The target is a stress-response A/B barrel domain-containing protein from leotiomyceta.

Target sequence: MSGKINRITLFKLPNSEDVETAIAAFTEMQSSSLKDGKPYILSLEVKKLHNDPRSQGYTLISKSSFASLEEMKFYDDHDEAHKKVKSIVGPKIDRPAEGGVLTLYMDA

Starting binder sequence: SRAEELRARARALRQRIDVLEWMLDSASSEKNIRKYRSELREAIRELREVEAQMRALAAKQAQ

Predicted complex (target, then binder):
């Protein structure tokens, strides 16, 4: 069993309206993400990034925590609310397979 | 029109490809990896066919 996981995901959303749309979608997800009918995401924070050349085009960050690697994998593979967010936000990301989405996670 | 229908289909396929790329990048189960890889290949193939039809239509209209 893994311990607590902290996760950061960076997004390249070049249209500022799409950044706001993504924030709204992730916010709605917080009330809808369930595992076996119960909330399981320990924390979720979604923020617009400042426009800085050092940010390399990333415009949005999500910060999340899970009780274990298994719950993080559930978030990615089985969470229908997260899948809905991906369907809303995915089309707005600049080249998701080429760095438009960057996911980093670590032991807490 | 046919041109508008093709452009709309191409847009929908590009959007689906972007979603599938994110789904595949984050997938950890073998079942989901196989599923999204297959769906991605099919969406790309269909997009190429739609783009070929768009080129053929554009060439016909330029004659």
């Amino acid at each position: 069993m893994s311990g607590k996981i902290n996760r950061i995901t960076l997004f390249k959303l070049p249209n500022s309206e799409d950044v706001e749309t993504a924030i709204a979608a992730f916010t709605e997800m917080q009330s809808s993400s369930l595992k076996d009918g119960k909330p399981y995401i320990l924390s979720l924070e979604v923020k617009k990034l400042h426009n800085d050349p050092r940010s390399q085009g990333y415009t949005l960050i999500s910060k999340s925590s899970f009780a274990s690697l298994e719950e993080m994998k559930f978030y990615d593979d089985h969470d229908e609310a997260h899948k809905k967010v991906k369907s809303i936000v995915g089309p707005k990301i600049d080249r998701p397979a080429e760095g438009g989405v960057l996911t980093l996670y670590m032991d807490a | 029109s046919r041109a508008e229908e093709l452009r709309a289909r191409a847009r929908a396929l590009r959007q689906r490809i972007d979603v599938l790329e994110w789904m595949l990048d984050s997938a950890s189960s073998e079942k989901n990896i196989r599923k999204y890889r297959s769906e991605l290949r099919e969406a790309i193939r269909e997009l190429r066919e739609v783009e070929a039809q768009m080129r053929a239509l554009a060439a016909k209209q330029a004659q």

Every structure and every verdict on binding here comes from computation, not from experimental measurement.

## Round 1: E21M

Binder E21, in the first helix, rests against A97 in a target loop. What happens when methionine replaces it?

Result: E21M is expected to reduce affinity sharply, and the binder no longer has a reliable modelled placement. One small contact hardly explains so large a loss, though the glutamate's charge may matter.

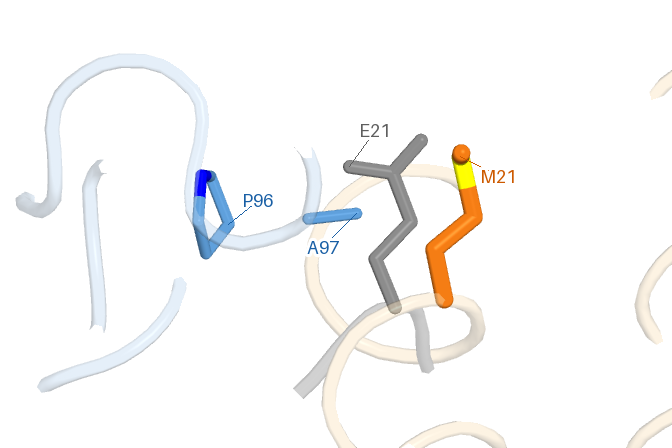
E21M beside target P96 and A97, with the old side chain in gray, the new one in orange and target residues in blue. The close-ups each come from a single predicted structure, whose polar contacts are dashed; a bond that most other predictions lack is treated as absent in the text.

## Round 2: A27E

Binder A27, in the loop between the helices, only grazes target D77. How does a glutamate fare here?

Result: The mutation is predicted to be strongly deleterious, leaving no trustworthy bound structure. A longer, acidic side chain may be both crowded and repelled near target D76 and D77.

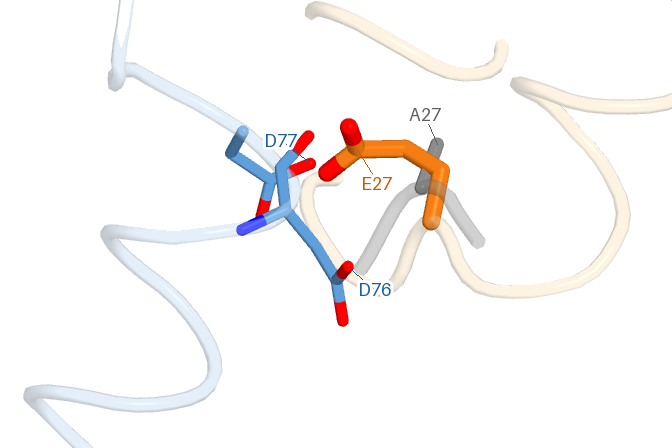
A27E with target D76 and D77.

## Round 3: E21L

Can leucine, a branched hydrophobic residue, take over the contact between binder E21 and target A97?

Result: E21L is far inferior by the score, and its docking is uncertain. As with methionine, a nonpolar side chain seems a poor substitute for the acid.

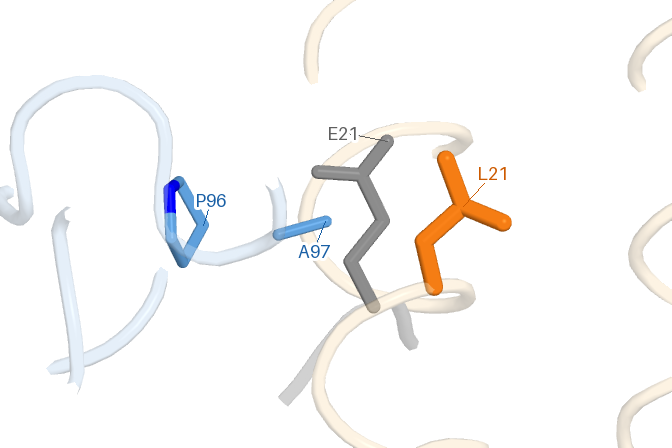
E21L with target P96 and A97.

## Round 4: W22V

Binder W22, in the first helix, lies against target F11, K86, V89, G90, I93 and V101. What does a change to valine do?

Result: W22V is expected to hurt badly, and no dependable binding arrangement emerges. Valine is hydrophobic but probably much too small to fill the largely nonpolar pocket that holds the indole ring.

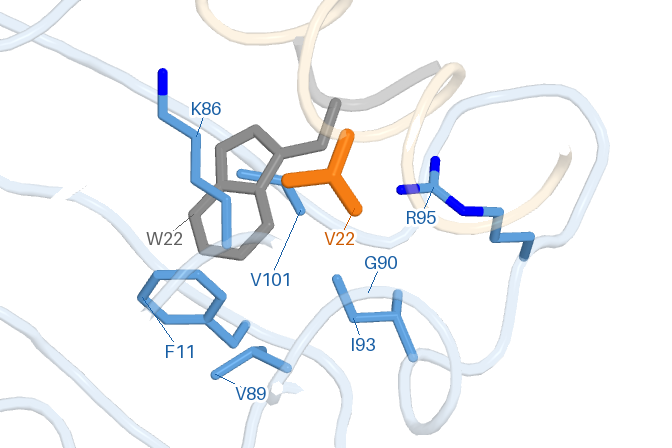
W22V among target F11, K86, V89, G90, I93 and V101.

## Round 5: M23F

Binder M23 lies along K83 and K86 on a target helix. How does phenylalanine compare?

Result: M23F is predicted to be deleterious. The ring touches the same two lysines, so the contacts do not explain the drop. Flexible methionine may fit their long side chains better.

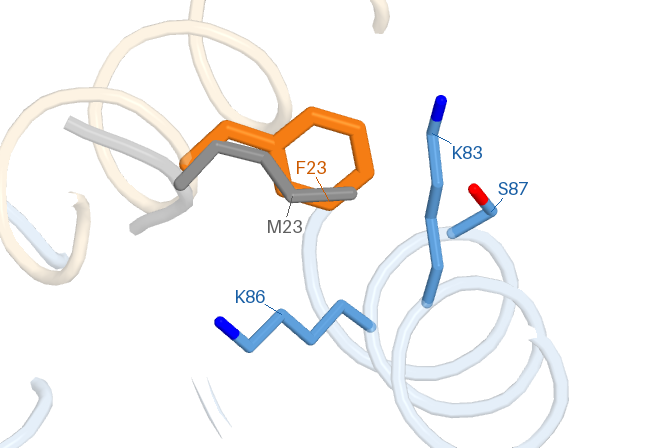
M23F with target K83, K86 and S87.

## Round 6: D18S

Binder D18, in the first helix, sits against target P96. What follows from swapping it for a small, neutral serine?

Result: D18S is expected to enhance affinity, and this design becomes the current lead. Serine makes only glancing contact with target G90, P91 and P96. The gain may come from removing a charge from a surface of prolines and backbone that offers it little compensation.

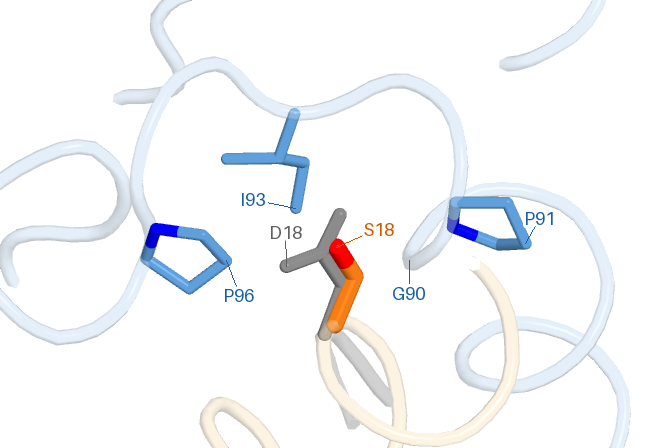
D18S with target G90, P91, I93 and P96.

## Round 7: A27P

Binder A27 just brushes target D77. What is the effect of proline in this loop?

Result: By the score, A27P is far inferior to the current lead. The binder shifts, and its P27 meets target M72, T103 and Y105. Binder Q15 trades its contact with target P91 for a hydrogen bond to the target S87 backbone. Binder V19 leaves target G90 and P91, while binder S18 settles against them. Together with A27E, this suggests that the loop needs a small residue that leaves its shape undisturbed.

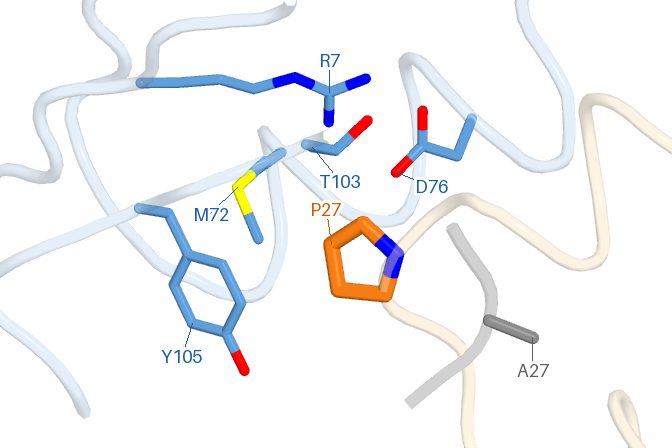
A27P with target R7, M72, D76, T103 and Y105.

## Round 8: W22E

Binder W22 occupies the pocket lined by target F11, V89, I93 and V101, and also touches target K86 and G90. How does glutamate fare there?

Result: A large loss of affinity is expected, and the complex cannot be modelled with confidence. Like valine, glutamate lacks the broad ring, and it would also bring a charge into oily surroundings.

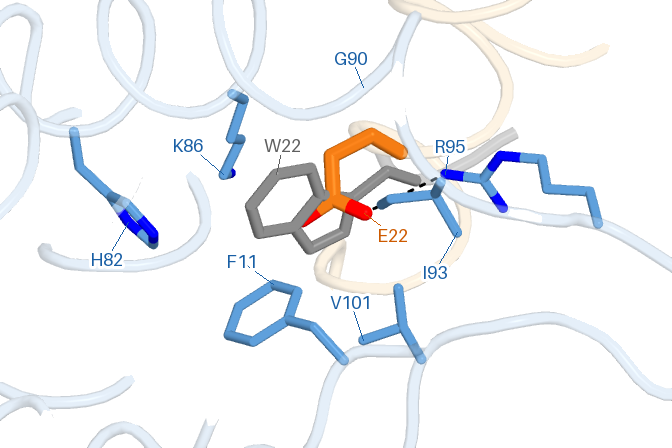
W22E with target F11, K86, G90, I93 and V101.

## Round 9: M23A

What if binder M23, which contacts target K83 and K86, is trimmed to alanine?

Result: M23A is expected to hurt. Alanine loses target K83 and scarcely reaches K86. Since phenylalanine also scores below methionine, the site probably rewards both length and flexibility.

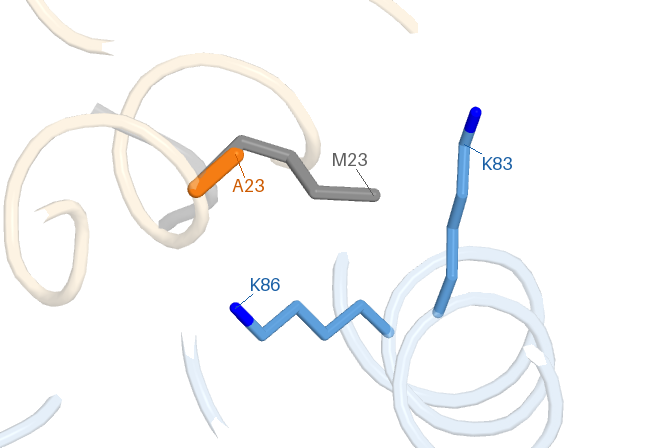
M23A with target K83 and K86.

## Round 10: V19N

Binder V19, in the first helix, nestles against the target helix at S87, G90 and P91. What does polar asparagine do in its place?

Result: V19N is predicted to be highly deleterious, with no convincing bound position. Asparagine is close in size, but its amide probably suits this snug patch less well than valine's methyl groups do.

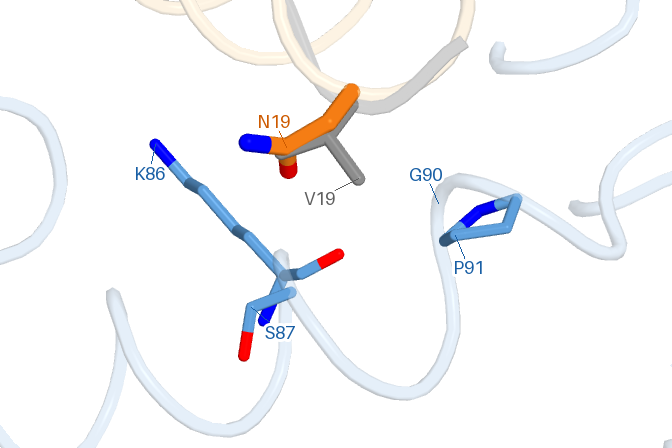
V19N with target K86, S87, G90 and P91.

## Round 11: E21R

In the current lead, binder E21 touches target P96 and A97. What comes of reversing its charge with arginine?

Result: E21R is inferior by the score. Arginine keeps the contact with target A97 but loses P96. With three different replacements now scoring lower, the acidic group itself may be what the site prefers.

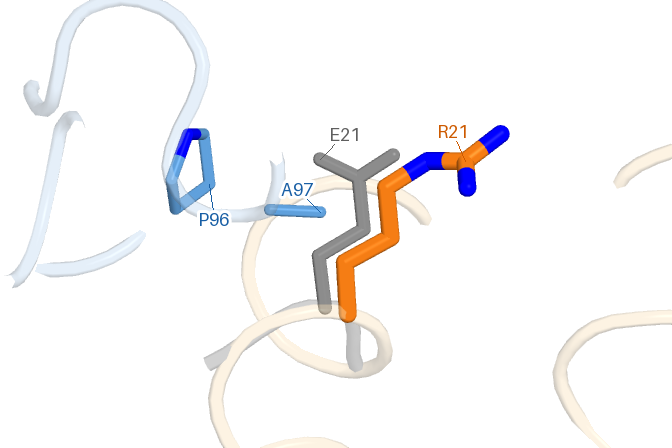
E21R with target P96 and A97.

## Round 12: S28E

Binder S28, in the loop, touches target K73 and hydrogen-bonds to target D77 through both its side chain and its backbone. How does glutamate compare?

Result: S28E is predicted to be neutral and is not carried forward. Glutamate touches target K73 and D77 and retains the backbone hydrogen bond, but it loses the side-chain bond and sits near the like charge of target D76. The backbone bond may matter more here than the choice of side chain.

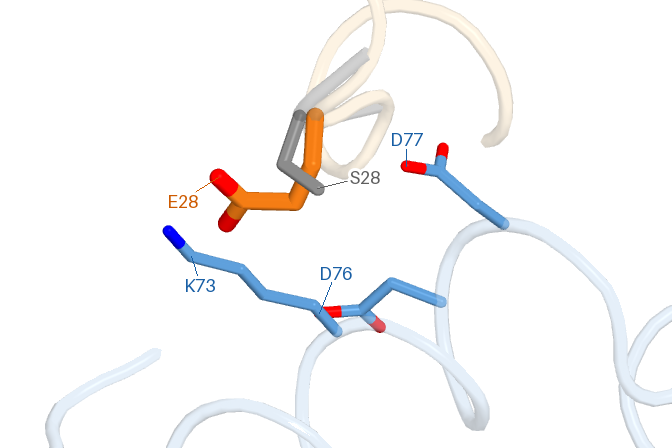
S28E with target K73, D76 and D77.

## Round 13: Q15D

Binder Q15, in the first helix, leans on target P91. What happens with the shorter, negatively charged aspartate?

Result: Q15D is expected to help, so it joins D18S in the current lead. Aspartate still touches target P91, and the contacts offer no clear reason for the gain. Longer-range attraction to target lysines is one possibility.

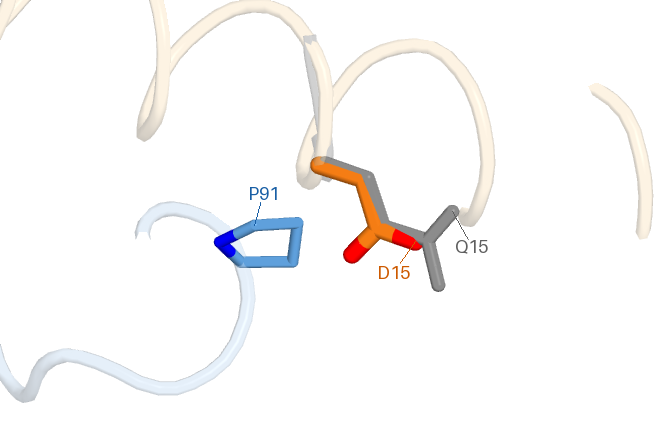
Q15D with target P91.

## Round 14: E21R

With Q15D in place, binder E21 contacts target A97. How does arginine fare in this background?

Result: E21R is again expected to reduce affinity. Arginine still reaches target A97, while binder S26 loses contact with target D76. The repeat suggests that the preference for glutamate does not depend on binder residue 15.

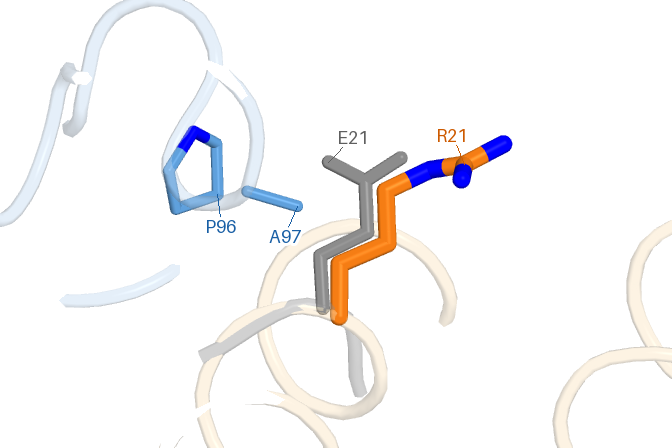
E21R with target P96 and A97.

## Round 15: V19Y

Binder V19 now contacts target K86, S87, G90 and P91. What does a large aromatic tyrosine do here?

Result: V19Y falls far below the current lead by the score. Tyrosine keeps target K86 and S87 but loses G90 and P91. The ring is probably too bulky for the spot, and with V19N this points to a need for a compact, nonpolar residue.

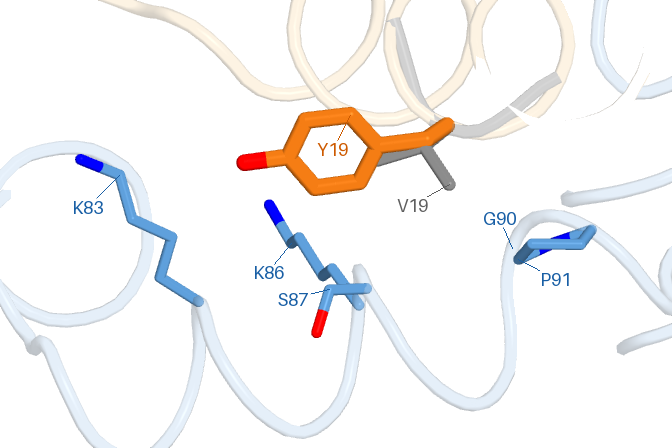
V19Y with target K83, K86, S87, G90 and P91.

## Round 16: S18M

In the current lead, binder S18 hydrogen-bonds to the backbone of target G90. What changes with methionine?

Result: S18M is predicted to be deleterious. Methionine rests on target P91 and P96 but gives up the hydrogen bond. Serine outscores both aspartate and methionine, which suggests a preference for a small, uncharged side chain.

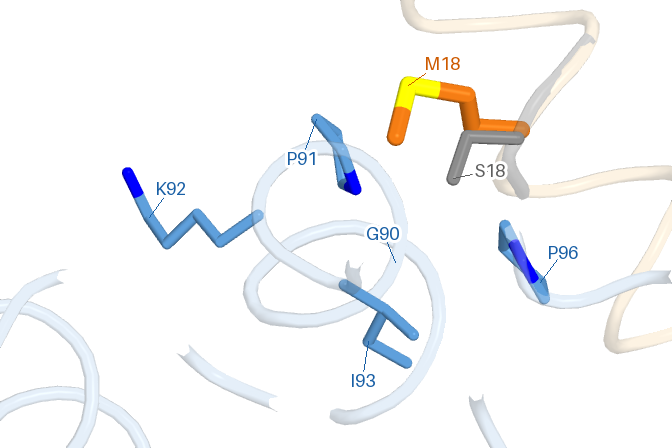
S18M with target G90, P91, K92, I93 and P96.

## Round 17: S26D

Binder S26, at the end of the first helix, touches target D76 and hydrogen-bonds to target K86. What is the effect of aspartate between these opposite charges?

Result: S26D is predicted to be beneficial and is added to the current lead. The aspartate lies against target K86 and forms salt bridges with both it and R7, on a target strand. These probably outweigh repulsion from nearby target D76. Elsewhere, binder W22 gains contact with target F26, and binder S18 exchanges its hydrogen bond to target G90 for contact with target P96.

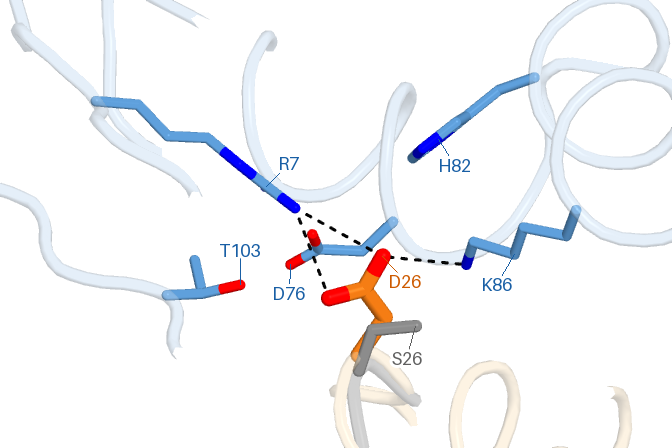
S26D with target R7, D76, H82, K86 and T103.

## Round 18: W22E

Binder W22 now touches target F26 as well as F11, K86, V89, G90, I93 and V101. How does glutamate fare with binder D26 present?

Result: W22E is expected to reduce affinity drastically, and the binder's placement again becomes unreliable. The salt bridges from binder D26 apparently cannot make up for losing the ring from the pocket.

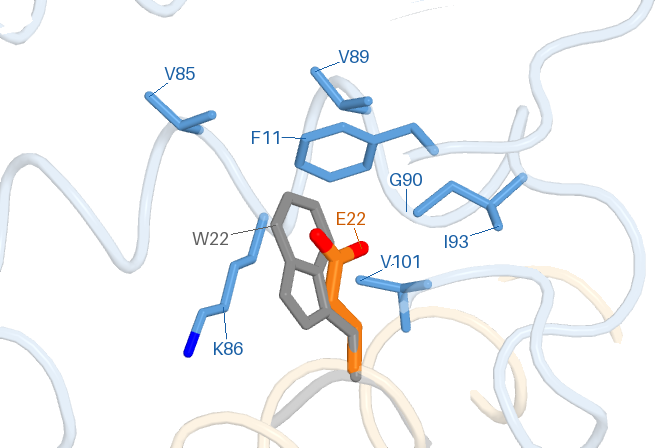
W22E with target F11, V85, K86, V89, G90, I93 and V101.

## Round 19: S29T

Binder S29, in the loop, hydrogen-bonds to target D77 through its backbone. What does the extra methyl group of threonine do?

Result: S29T is about level with the current lead by the score and is not kept. Threonine rests against target D77 without the backbone bond, and binder D26 gains contact with target D76. These small changes may offset one another.

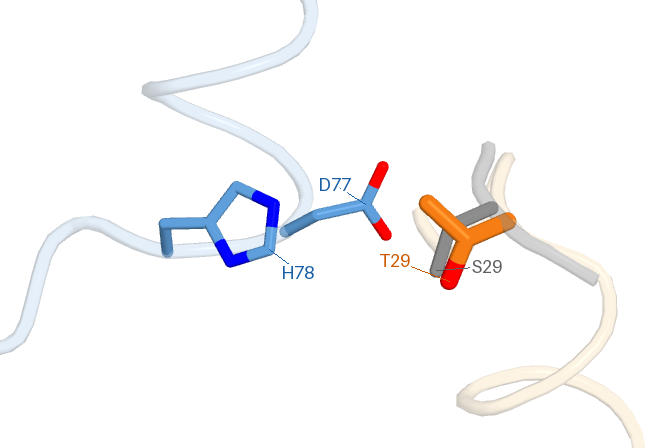
S29T with target D77 and H78.

## What this target wants from a binder

The best design overall carries Q15D/D18S/S26D. It is far superior to the start by the score, and its interface is predicted with confidence.

Final binder sequence: SRAEELRARARALRDRISVLEWMLDDASSEKNIRKYRSELREAIRELREVEAQMRALAAKQAQ

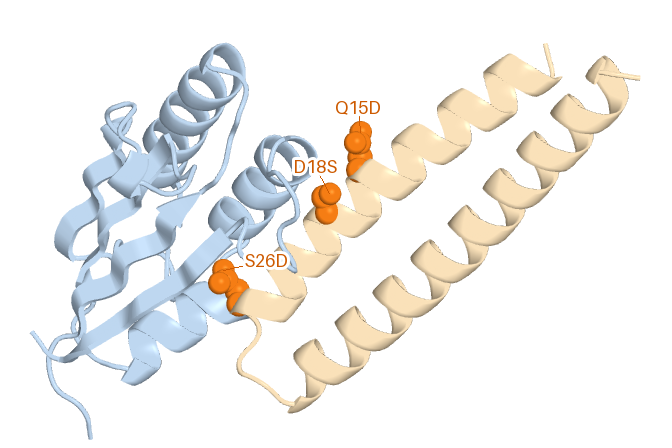
The whole final complex, with the target in pale blue, the binder in pale orange and the side chains that differ from the start as orange spheres.

The predictions favor a first helix anchored by binder W22, whose large ring fills the pocket formed by target F11, F26, V89, I93 and V101. Beside it, they favor compact, nonpolar valine at binder position 19, against target G90 and P91, and flexible methionine at 23, along target K83 and K86.

Around this core, the preferred binder residues are aspartate at 26, pairing with target R7 and K86, and small, neutral serine at 18, near target P96. Aspartate at 15 and glutamate at 21 also score best among the residues tried, for less certain reasons, although binder E21 hydrogen-bonds to the target A97 backbone in the final model. Target D77 accepts hydrogen bonds from the backbone of binder S28 and S29 and from binder N32 in the second helix, which was never varied. Binder positions 28 and 29 each tolerate the one substitution tried, while 27 scores best as alanine.

On the binder, the predictions argue against shrinking or charging position 22, putting a polar or bulky residue at 19, using aspartate or methionine at 18, making 21 nonpolar or positive, swapping 23 for alanine or phenylalanine, and placing glutamate or proline at 27.